Student: The target is the Divergent AAA domain protein from Fusobacteriales: MNNRIKFLVSSSENQYLERKSARIEPLDILKHLVAFANADGGSLVIGVEDNGEVTGFNTSKAHKIEEFKNISLVKLKDTPLLAKYEIFDVKNKNKEEDKILVISVEPVYDKVIKSYDNNVYF

The starting antibody Fv, numbered sequentially along each of its heavy (HC) and light (LC) chains, is: VH: EVKLEESGGGLVQPGGSLKLSCAASGFTVSDYDMSWVRQTPDKRLELVAATYWTGSEKYYPDSVKGRFTISRDRAKNTLYLQMSSLKSEDTAMYYCTREDDLKIGAFDYWGQGTLVTVSA VL: DIVMTQSQKFMSTSVGDRVTVTCKASQNVDHLVAWYQQKPGQSPKGLIYSAKNRLSGVPDRFIGSGSGTDFTLTISNVQSGDLAEYFCQQSAGDNTTFGAGTKLELK

Folding the sequences together gives this model.
């Protein structure tokens, strides 16, 4: 049993775990990634609502997985931010096969990371 | 009605092999996370095999890893546990279990169990 | 592996009582705890998932609570049919693990 997927979907959000719908604008995830890097690291789960409901990437108005991966790679390429990208097969709230994207960020201790907009996030 | 029915248990010598079956009805086995949980004579419960609903992810604890294999047959709607290199500590009641994706982490249905006894 | 400890192996009660079964995890399991009831000669039956949510057909006198490391199953207005063994289980770790059980007996 892959308990990691279940933990990422079901556990409480905290300083190490944030969830966002795939309907969020891809650019808007960058503040969360920068905040993780400036703190103690963490994971952003895309395709899961704040209340734990799995909406995935097949719901209407969802952006594509590639848009979320590409925006972080392009906009943060000149920073020391290190991200790992994982895609998991899940069942969505309608019991249909779907996916979630997990972006895990390592902490950066020796400088403060600025996002593409020159803002600092924690 | 959801039902799980285990079979294939029995008496086997140490080092032997046994294949357990779990016939499922009322649902499609490949739509759910399925597991085998054993209960030893001292009543302790231990997960011994689990398979994610896609079939691509399987889990075994170190106590049985390399000796036990979980599998399923979609056409027969049946879950299997292939056990090899059996030891006396594998003596237990073996239950087939289902997990619903809406009831995360909980086994919502259990079969009646099938007894495996490993004795010289 | 995460160890789930049920410190009471046996608990004595009477019909109509309120009883609380405890379970402690060796590390944070958030709310990813389930509870099972097992009557003599029967397989386990699910009671609670995600620490506090009753499974279908479970009477509302069974109340799950807790998060993190400390969890309880409270049975209010104990009935004779509630005299069974109760197990907690976590699914936060890579390996799903169970408590050793607490047997509820008549005084």
């Amino acid at each position: 049993m892959n308990n990691r997927i279940k933990f990422l979907v079901s556990s409480s959000e905290n300083q190490y775990l944030e969830r966002k719908s795939a309907r969020i604008e891809p650019l808007d995830i960058l503040k969360h990634l920068v905040a993780f890097a400036n703190a103690d690291g963490g994971s952003l789960v895309i395709g899961v609502e704040d209340n734990g409901e799995v909406t995935g990437f097949n719901t209407s108005k969802a952006h594509k997985i590639e848009e979320f991966k590409n925006i972080s790679l392009v906009k943060l390429k000149d920073t020391p931010l290190l991200a790992k990208y994982e895609i998991f097969d899940v069942k969505n709230k309608n019991k249909e096969e779907d996916k979630i994207l997990v972006i895990s960020v390592e902490p950066v201790y020796d400088k403060v990371i600025k996002s593409y907009d020159n803002n600092v996030y924690f | 009605e959801v039902k799980l029915e285990e079979s294939g248990g029995g008496l086997v010598q140490p080092g032997g092999s046994l294949k357990l079956s779990c016939a499922a009805s009322g649902f499609t086995v490949s739509d759910y996370d399925m597991s085998w949980v054993r209960q030893t004579p001292d009543k302790r419960l231990e997960l011994v095999a689990a398979t994610y609903w896609t079939g691509s992810e399987k889990y075994y604890p170190d106590s049985v890893k390399g000796r036990f294999t979980i599998s399923r047959d979609r056409a027969k709607n049946t879950l299997y546990l292939q056990m090899s290199s059996l030891k006396s500590e594998d003596t237990a009641m073996y239950y087939c279990t289902r997990e619903d994706d809406l009831k995360i982490g909980a086994f919502d249905y259990w079969g009646q169990g099938t007894l495996v006894t490993v004795s010289a | 592996d995460i160890v789930m400890t049920q410190s009471q192996k046996f608990m004595s009660t009477s019909v109509g009582d309120r009883v609380t079964v405890t379970c402690k995890a060796s590390q944070n399991v958030d709310h990813l705890v389930a509870w099972y009831q097992q009557k003599p000669g029967q397989s386990p039956k699910g009671l609670i998932y995600s620490a506090k949510n009753r499974l279908s057909g479970v009477p509302d006198r069974f109340i799950g609570s807790g998060s993190g490391t400390d969890f309880t199953l409270t049975i209010s207005n104990v009935q004779s049919g509630d005299l069974a063994e109760y197990f907690c289980q976590q699914s936060a770790g890579d390996n799903t693990t169970f408590g050793a059980g607490t047997k509820l007996e008549l005084k």

Tutor: All the structures and binding effects we discuss are computed predictions, not measurements.

Student: The first step is LC D30Y. The aspartate rests against target S11 and hydrogen-bonds to S12. Does the substitution favour binding or disfavour it?

Tutor: Disfavours it, by prediction. No reliable pose emerges, but losing those hydrogen bonds may be costly in this setting. The parent sequence, our best so far, stays.

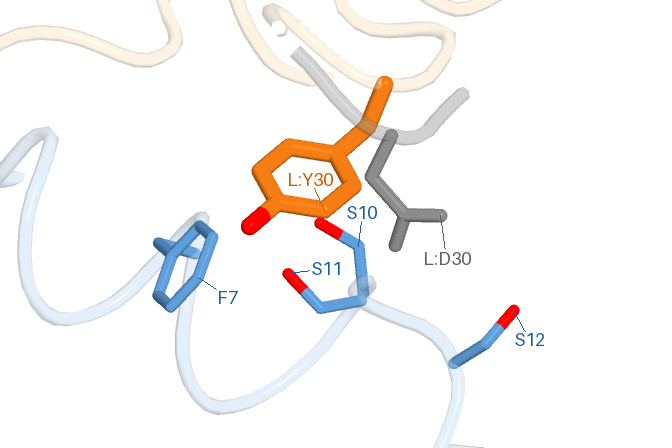
LC D30Y near target F7, S11 and S12, with the old side chain gray, the new one orange and target residues blue. Each close-up shows one of several predicted models, with close polar atoms joined by dashes; the text counts only contacts that most of the models share.

Student: HC W53 lies against target V90, K91 and E97, and the LC S91 backbone hydrogen-bonds to target N3. Do HC W53Y and LC S91L render the binder less effective?

Tutor: Yes, less effective in the model, so both are dropped. With the pose uncertain, neither can be singled out.

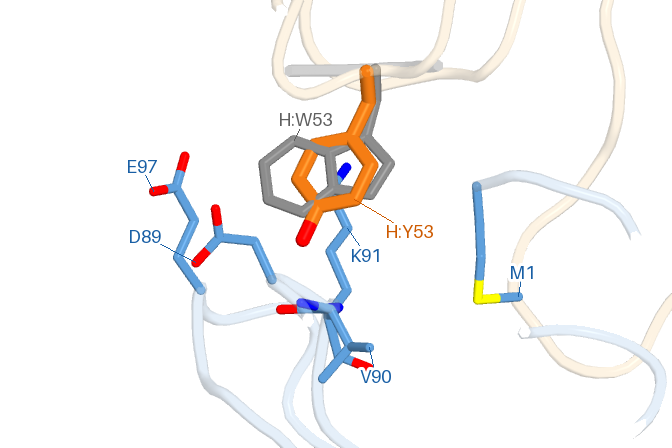
HC W53Y beside target V90, K91 and E97.

Student: HC D100 grazes target K95, while HC F107 has no lasting target contact. How do HC D100W and F107V alter the interaction?

Tutor: The predicted interaction is diminished. There is no dependable pose, and such sparse original contacts don't explain the loss.

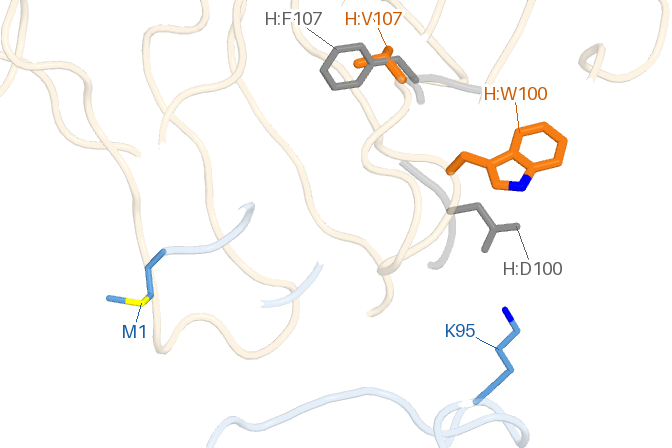
HC D100W and F107V with target M1 and K95.

Student: HC Y52 touches target I5 and hydrogen-bonds to the D89 backbone. How does HC Y52M affect the thermodynamic favourability of binding?

Tutor: It is computed to go down. The geometry is unclear, but methionine lacks tyrosine's hydroxyl, and perhaps nothing here compensates.

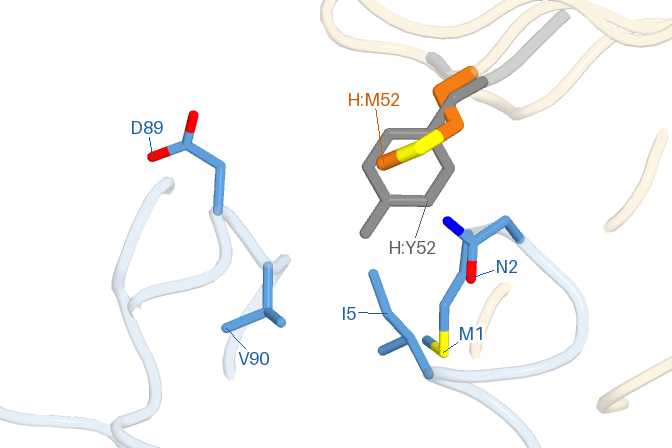
HC Y52M near target I5 and D89.

Student: HC D101 brushes target K91, and HC I104 sits against target K6 and S10. What do HC D101N and I104M do to affinity?

Tutor: Lower it, the model suggests, without settling on a pose. Removing a charge near lysine or reshaping the packing could be responsible.

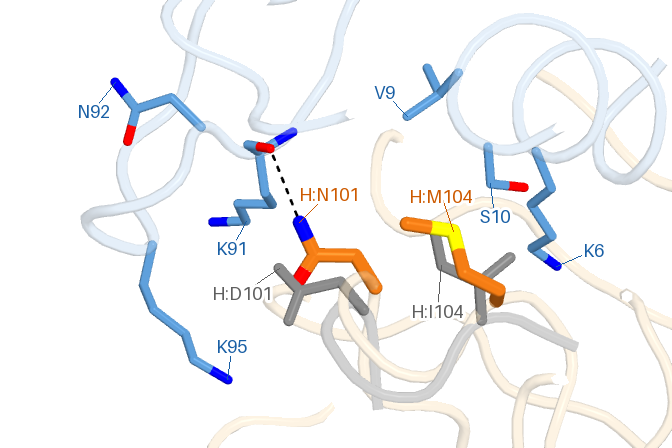
HC D101N and I104M with target K6, S10 and K91.

Student: LC G93 hydrogen-bonds through its backbone to target N3. Does LC G93N favour binding or disfavour it?

Tutor: It is predicted to disfavour it. The structure is uncertain, though glycine may permit a backbone shape that larger residues adopt less easily.

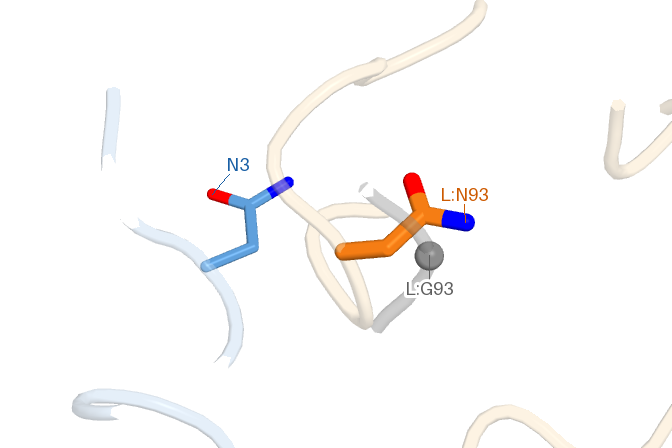
LC G93N, laid onto the parent's pose, beside target N3.

Student: HC A50 just reaches target M1, and HC Y52 still contacts target I5 and D89. Do HC A50V and Y52K make the binder less effective?

Tutor: Yes, weaker binding is expected, with no trustworthy pose. Losing tyrosine's contacts might contribute, but valine's effect cannot be separated.

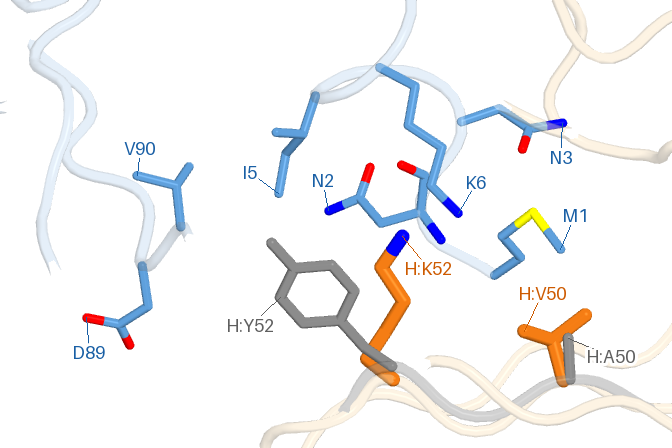
HC A50V and Y52K, overlaid on the parent's pose, near target M1, I5 and D89.

Student: How does HC Y52D, replacing that same tyrosine, alter the interaction?

Tutor: The modelled interaction is diminished. Placement is unreliable, but aspartate would plausibly cover target I5 poorly and bring negative charge near D89.

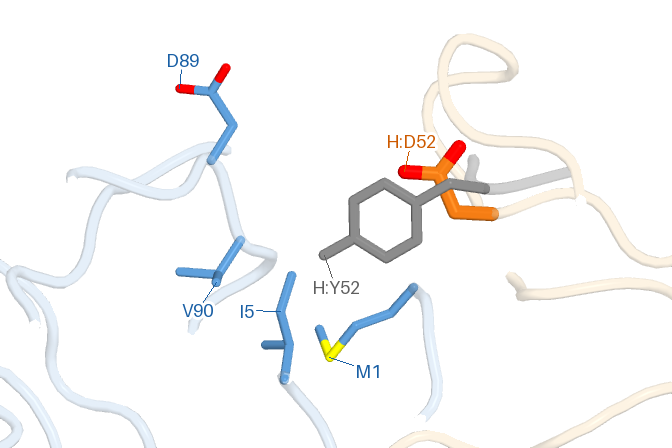
HC Y52D beside target I5 and D89.

Student: HC Y52I and LC G93Y replace both that tyrosine and the glycine bonded to target N3. How is the favourability of binding affected?

Tutor: It goes down in the prediction. No clear pose results, and either substitution could disturb those contacts. The parent is still the starting sequence.

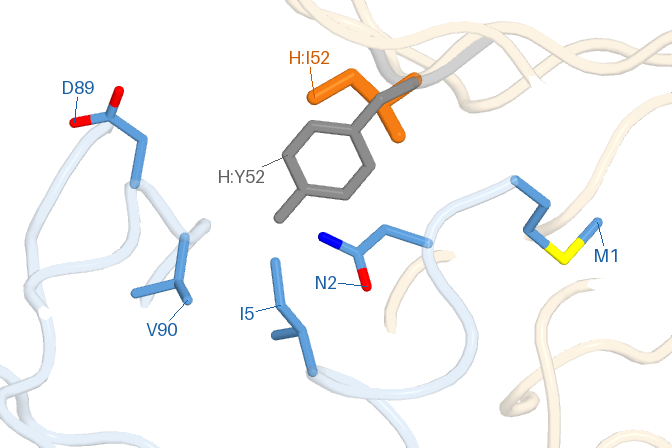
HC Y52I, superimposed on the parent's pose, near target I5 and D89.

Student: HC Y59 only skims target M1. What does HC Y59L do to affinity?

Tutor: Raises the predicted affinity, so it joins the parent sequence. Leucine itself makes no persistent target contact. HC D33 trades its salt bridge with target K6 for a hydrogen bond to the M1 backbone. HC Y52 leaves target I5 and D89 for N2, to which HC E57 now hydrogen-bonds. The benefit seems indirect, perhaps a better fit around the target's N-terminus.

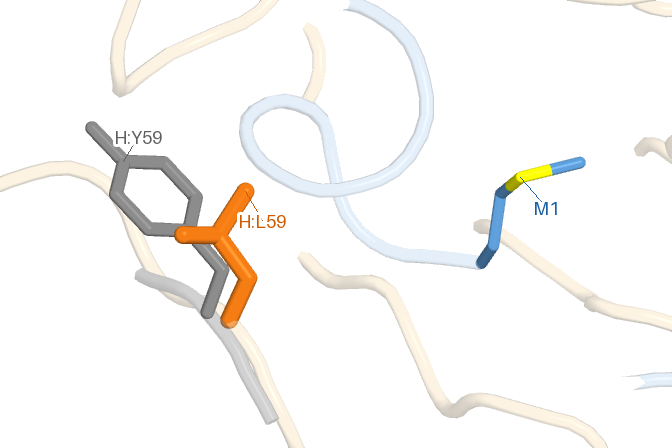
HC Y59L near target M1.

Student: HC D33 and D101 now both hydrogen-bond to the backbone of target M1, and the latter also packs against it. Do HC D33T and D101I favour binding or disfavour it?

Tutor: They strongly disfavour it in the model, and are discarded. No convincing pose remains. Removing both carboxylates probably strips polar anchors from around target M1.

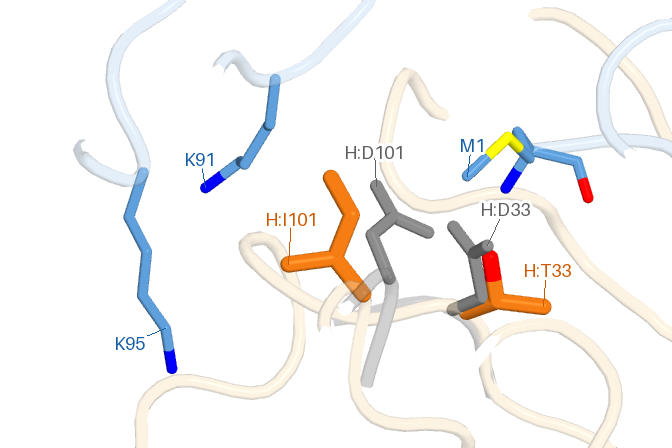
HC D33T and D101I, laid onto the parent's pose, with target M1, K91 and K95.

Student: HC K103 has no stable target contact, and LC H31 now just grazes target S12. Do HC K103P and LC H31N render the binder less effective?

Tutor: No, more effective by prediction, and both are kept. The pose shifts. HC P103 meets target G52 and makes a backbone hydrogen bond to S10, while LC N31 bonds to the target's S10 backbone and touches S11. HC E99 replaces HC D101 in bonding to target M1, HC D101 salt-bridges to target K91, and HC E57 releases target N2. Proline may steady its loop and asparagine may suit the serines, but their contributions are inseparable.

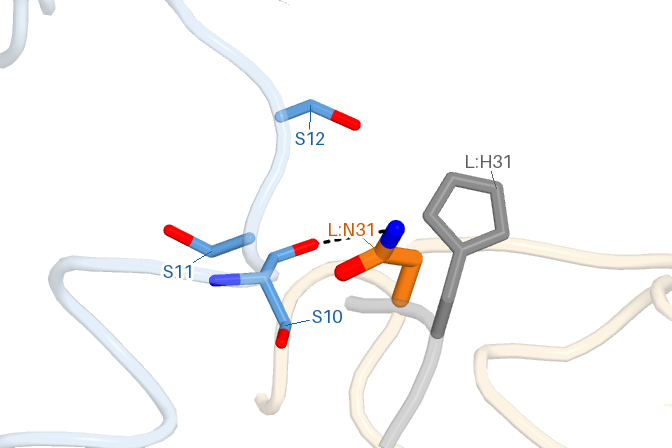
LC H31N beside target S10, S11 and S12.

Student: HC W53 covers target D89, V90, K91 and E97, while LC D30 now only brushes target F7 and S11. How do HC W53F and LC D30Y alter the interaction?

Tutor: The computed interaction is enhanced, and both enter the parent sequence. Phenylalanine keeps contact with target D89, V90 and E97, tyrosine lies against target F7, and LC N31 gains a bond to the target's S12 backbone. LC D30Y alone loses in the starting sequence, but here the aspartate has no hydrogen bonds to sacrifice, which may make the exchange cheaper. HC W53F could also supply the gain.

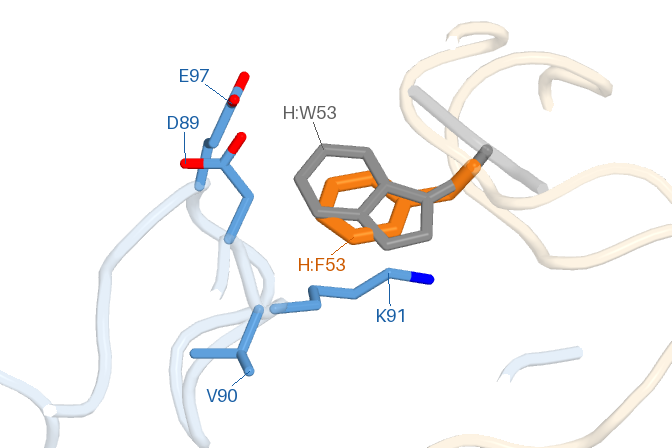
HC W53F with target D89, V90, K91 and E97.

Student: In this parent, HC Y52 touches target N2 and I5 and again bonds to the D89 backbone, and LC S91 bonds to target N3. How do HC Y52W and LC S91H affect thermodynamic favourability?

Tutor: It is predicted to fall, so neither stays. Tryptophan retains only target N2, histidine touches target K6 without the N3 bond, and HC F53 loses target D89. The forfeited hydrogen bonds and packing may outweigh the new contact.

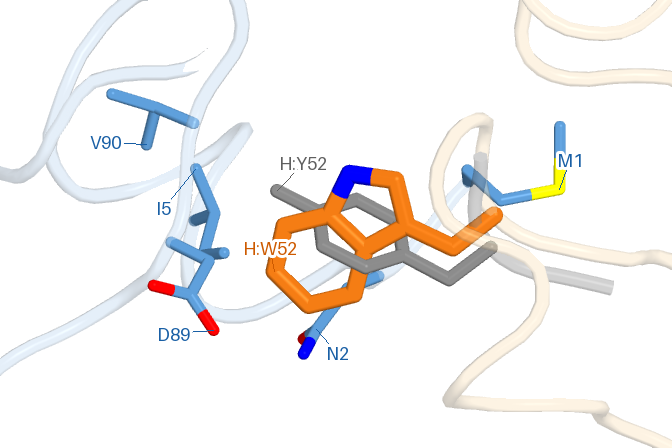
HC Y52W near target N2, I5 and D89.

Student: HC Y32 lightly touches target K91 and K95, and HC Y52 has those same partners, target N2, I5 and D89. What do HC Y32E and Y52M do to affinity?

Tutor: Raise it, as modelled, and both carry forward. Glutamate forms a salt bridge with target K91, while methionine merely grazes the tyrosine's former partners. HC E57 gains packing against target N2, and HC L102 against target M1. Since HC Y52M alone loses in the starting sequence, the salt bridge is a tempting explanation, but the parent differs and no step isolates it.

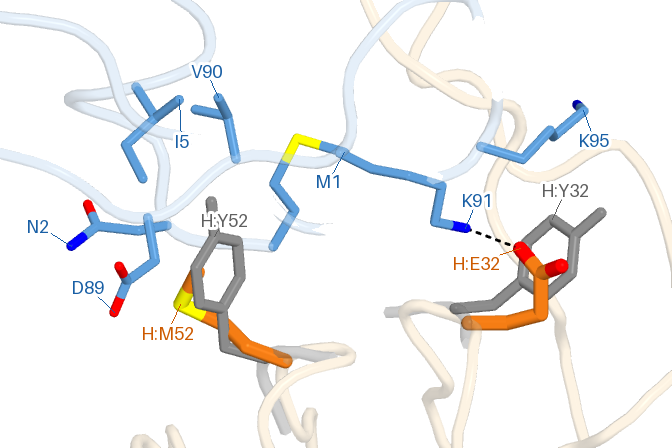
HC Y32E and Y52M with target N2, I5, D89, K91 and K95.

Student: HC D100 skims target M1, and LC S91 keeps its backbone bond to target N3. Do HC D100W and LC S91E favour binding or disfavour it?

Tutor: Disfavour it, according to the prediction, so the parent stands. Tryptophan still hardly reaches target M1, while glutamate keeps the N3 bond and adds packing and a salt bridge with target K6. These contacts don't explain the loss. HC D100W appears in two losing pairs, which makes it suspect, but it is never tried alone.

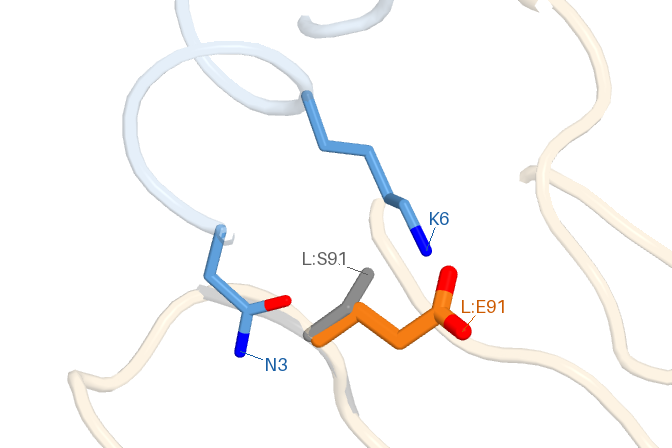
LC S91E beside target N3 and K6.

Student: Which design is best overall?

Tutor: The one carrying HC Y32E, Y52M, W53F, Y59L and K103P with LC D30Y and H31N. It is predicted to bind far better than the start, with a confidently modelled interface: VH: EVKLEESGGGLVQPGGSLKLSCAASGFTVSDEDMSWVRQTPDKRLELVAATMFTGSEKLYPDSVKGRFTISRDRAKNTLYLQMSSLKSEDTAMYYCTREDDLPIGAFDYWGQGTLVTVSA VL: DIVMTQSQKFMSTSVGDRVTVTCKASQNVYNLVAWYQQKPGQSPKGLIYSAKNRLSGVPDRFIGSGSGTDFTLTISNVQSGDLAEYFCQQSAGDNTTFGAGTKLELK

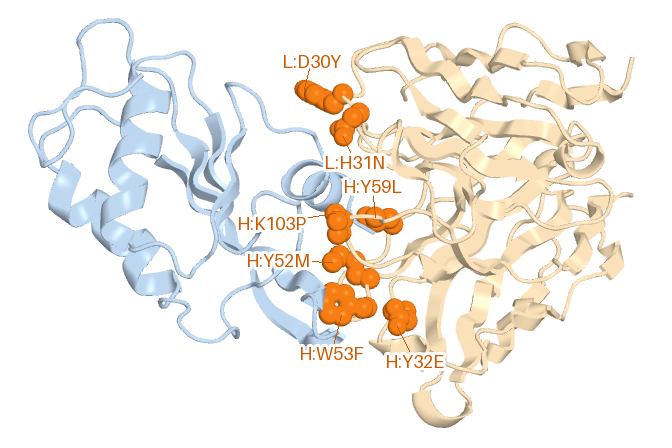
The final complex, with the target pale blue, the binder pale orange and side chains that differ from the start as orange spheres.

Student: So what does this target want from a binder?

Tutor: The predictions favour acidic side chains facing its lysines: HC E32 at target K91, HC D101 at target K91 and K95, and HC E99 at target K6. HC D33 and E99 also hold target M1.

They favour nonpolar packing alongside, with HC L102 against target M1, K6 and V9, the HC F53 ring on the strands around target V90, and LC Y30 and L32 against target F7. Small residues supply hydrogen bonds: HC P103 and LC N31 to the target's serine stretch, and LC S91, G93 and T96 to target N3.

They argue against removing the HC D33 and D101 acids together or enlarging LC G93. Bulkier residues at LC S91 and HC D100 also look unpromising, though only paired substitutions support that. Finally, avoid treating one loss as permanent, because LC D30Y and HC Y52M each lose alone, yet both belong to the best predicted design.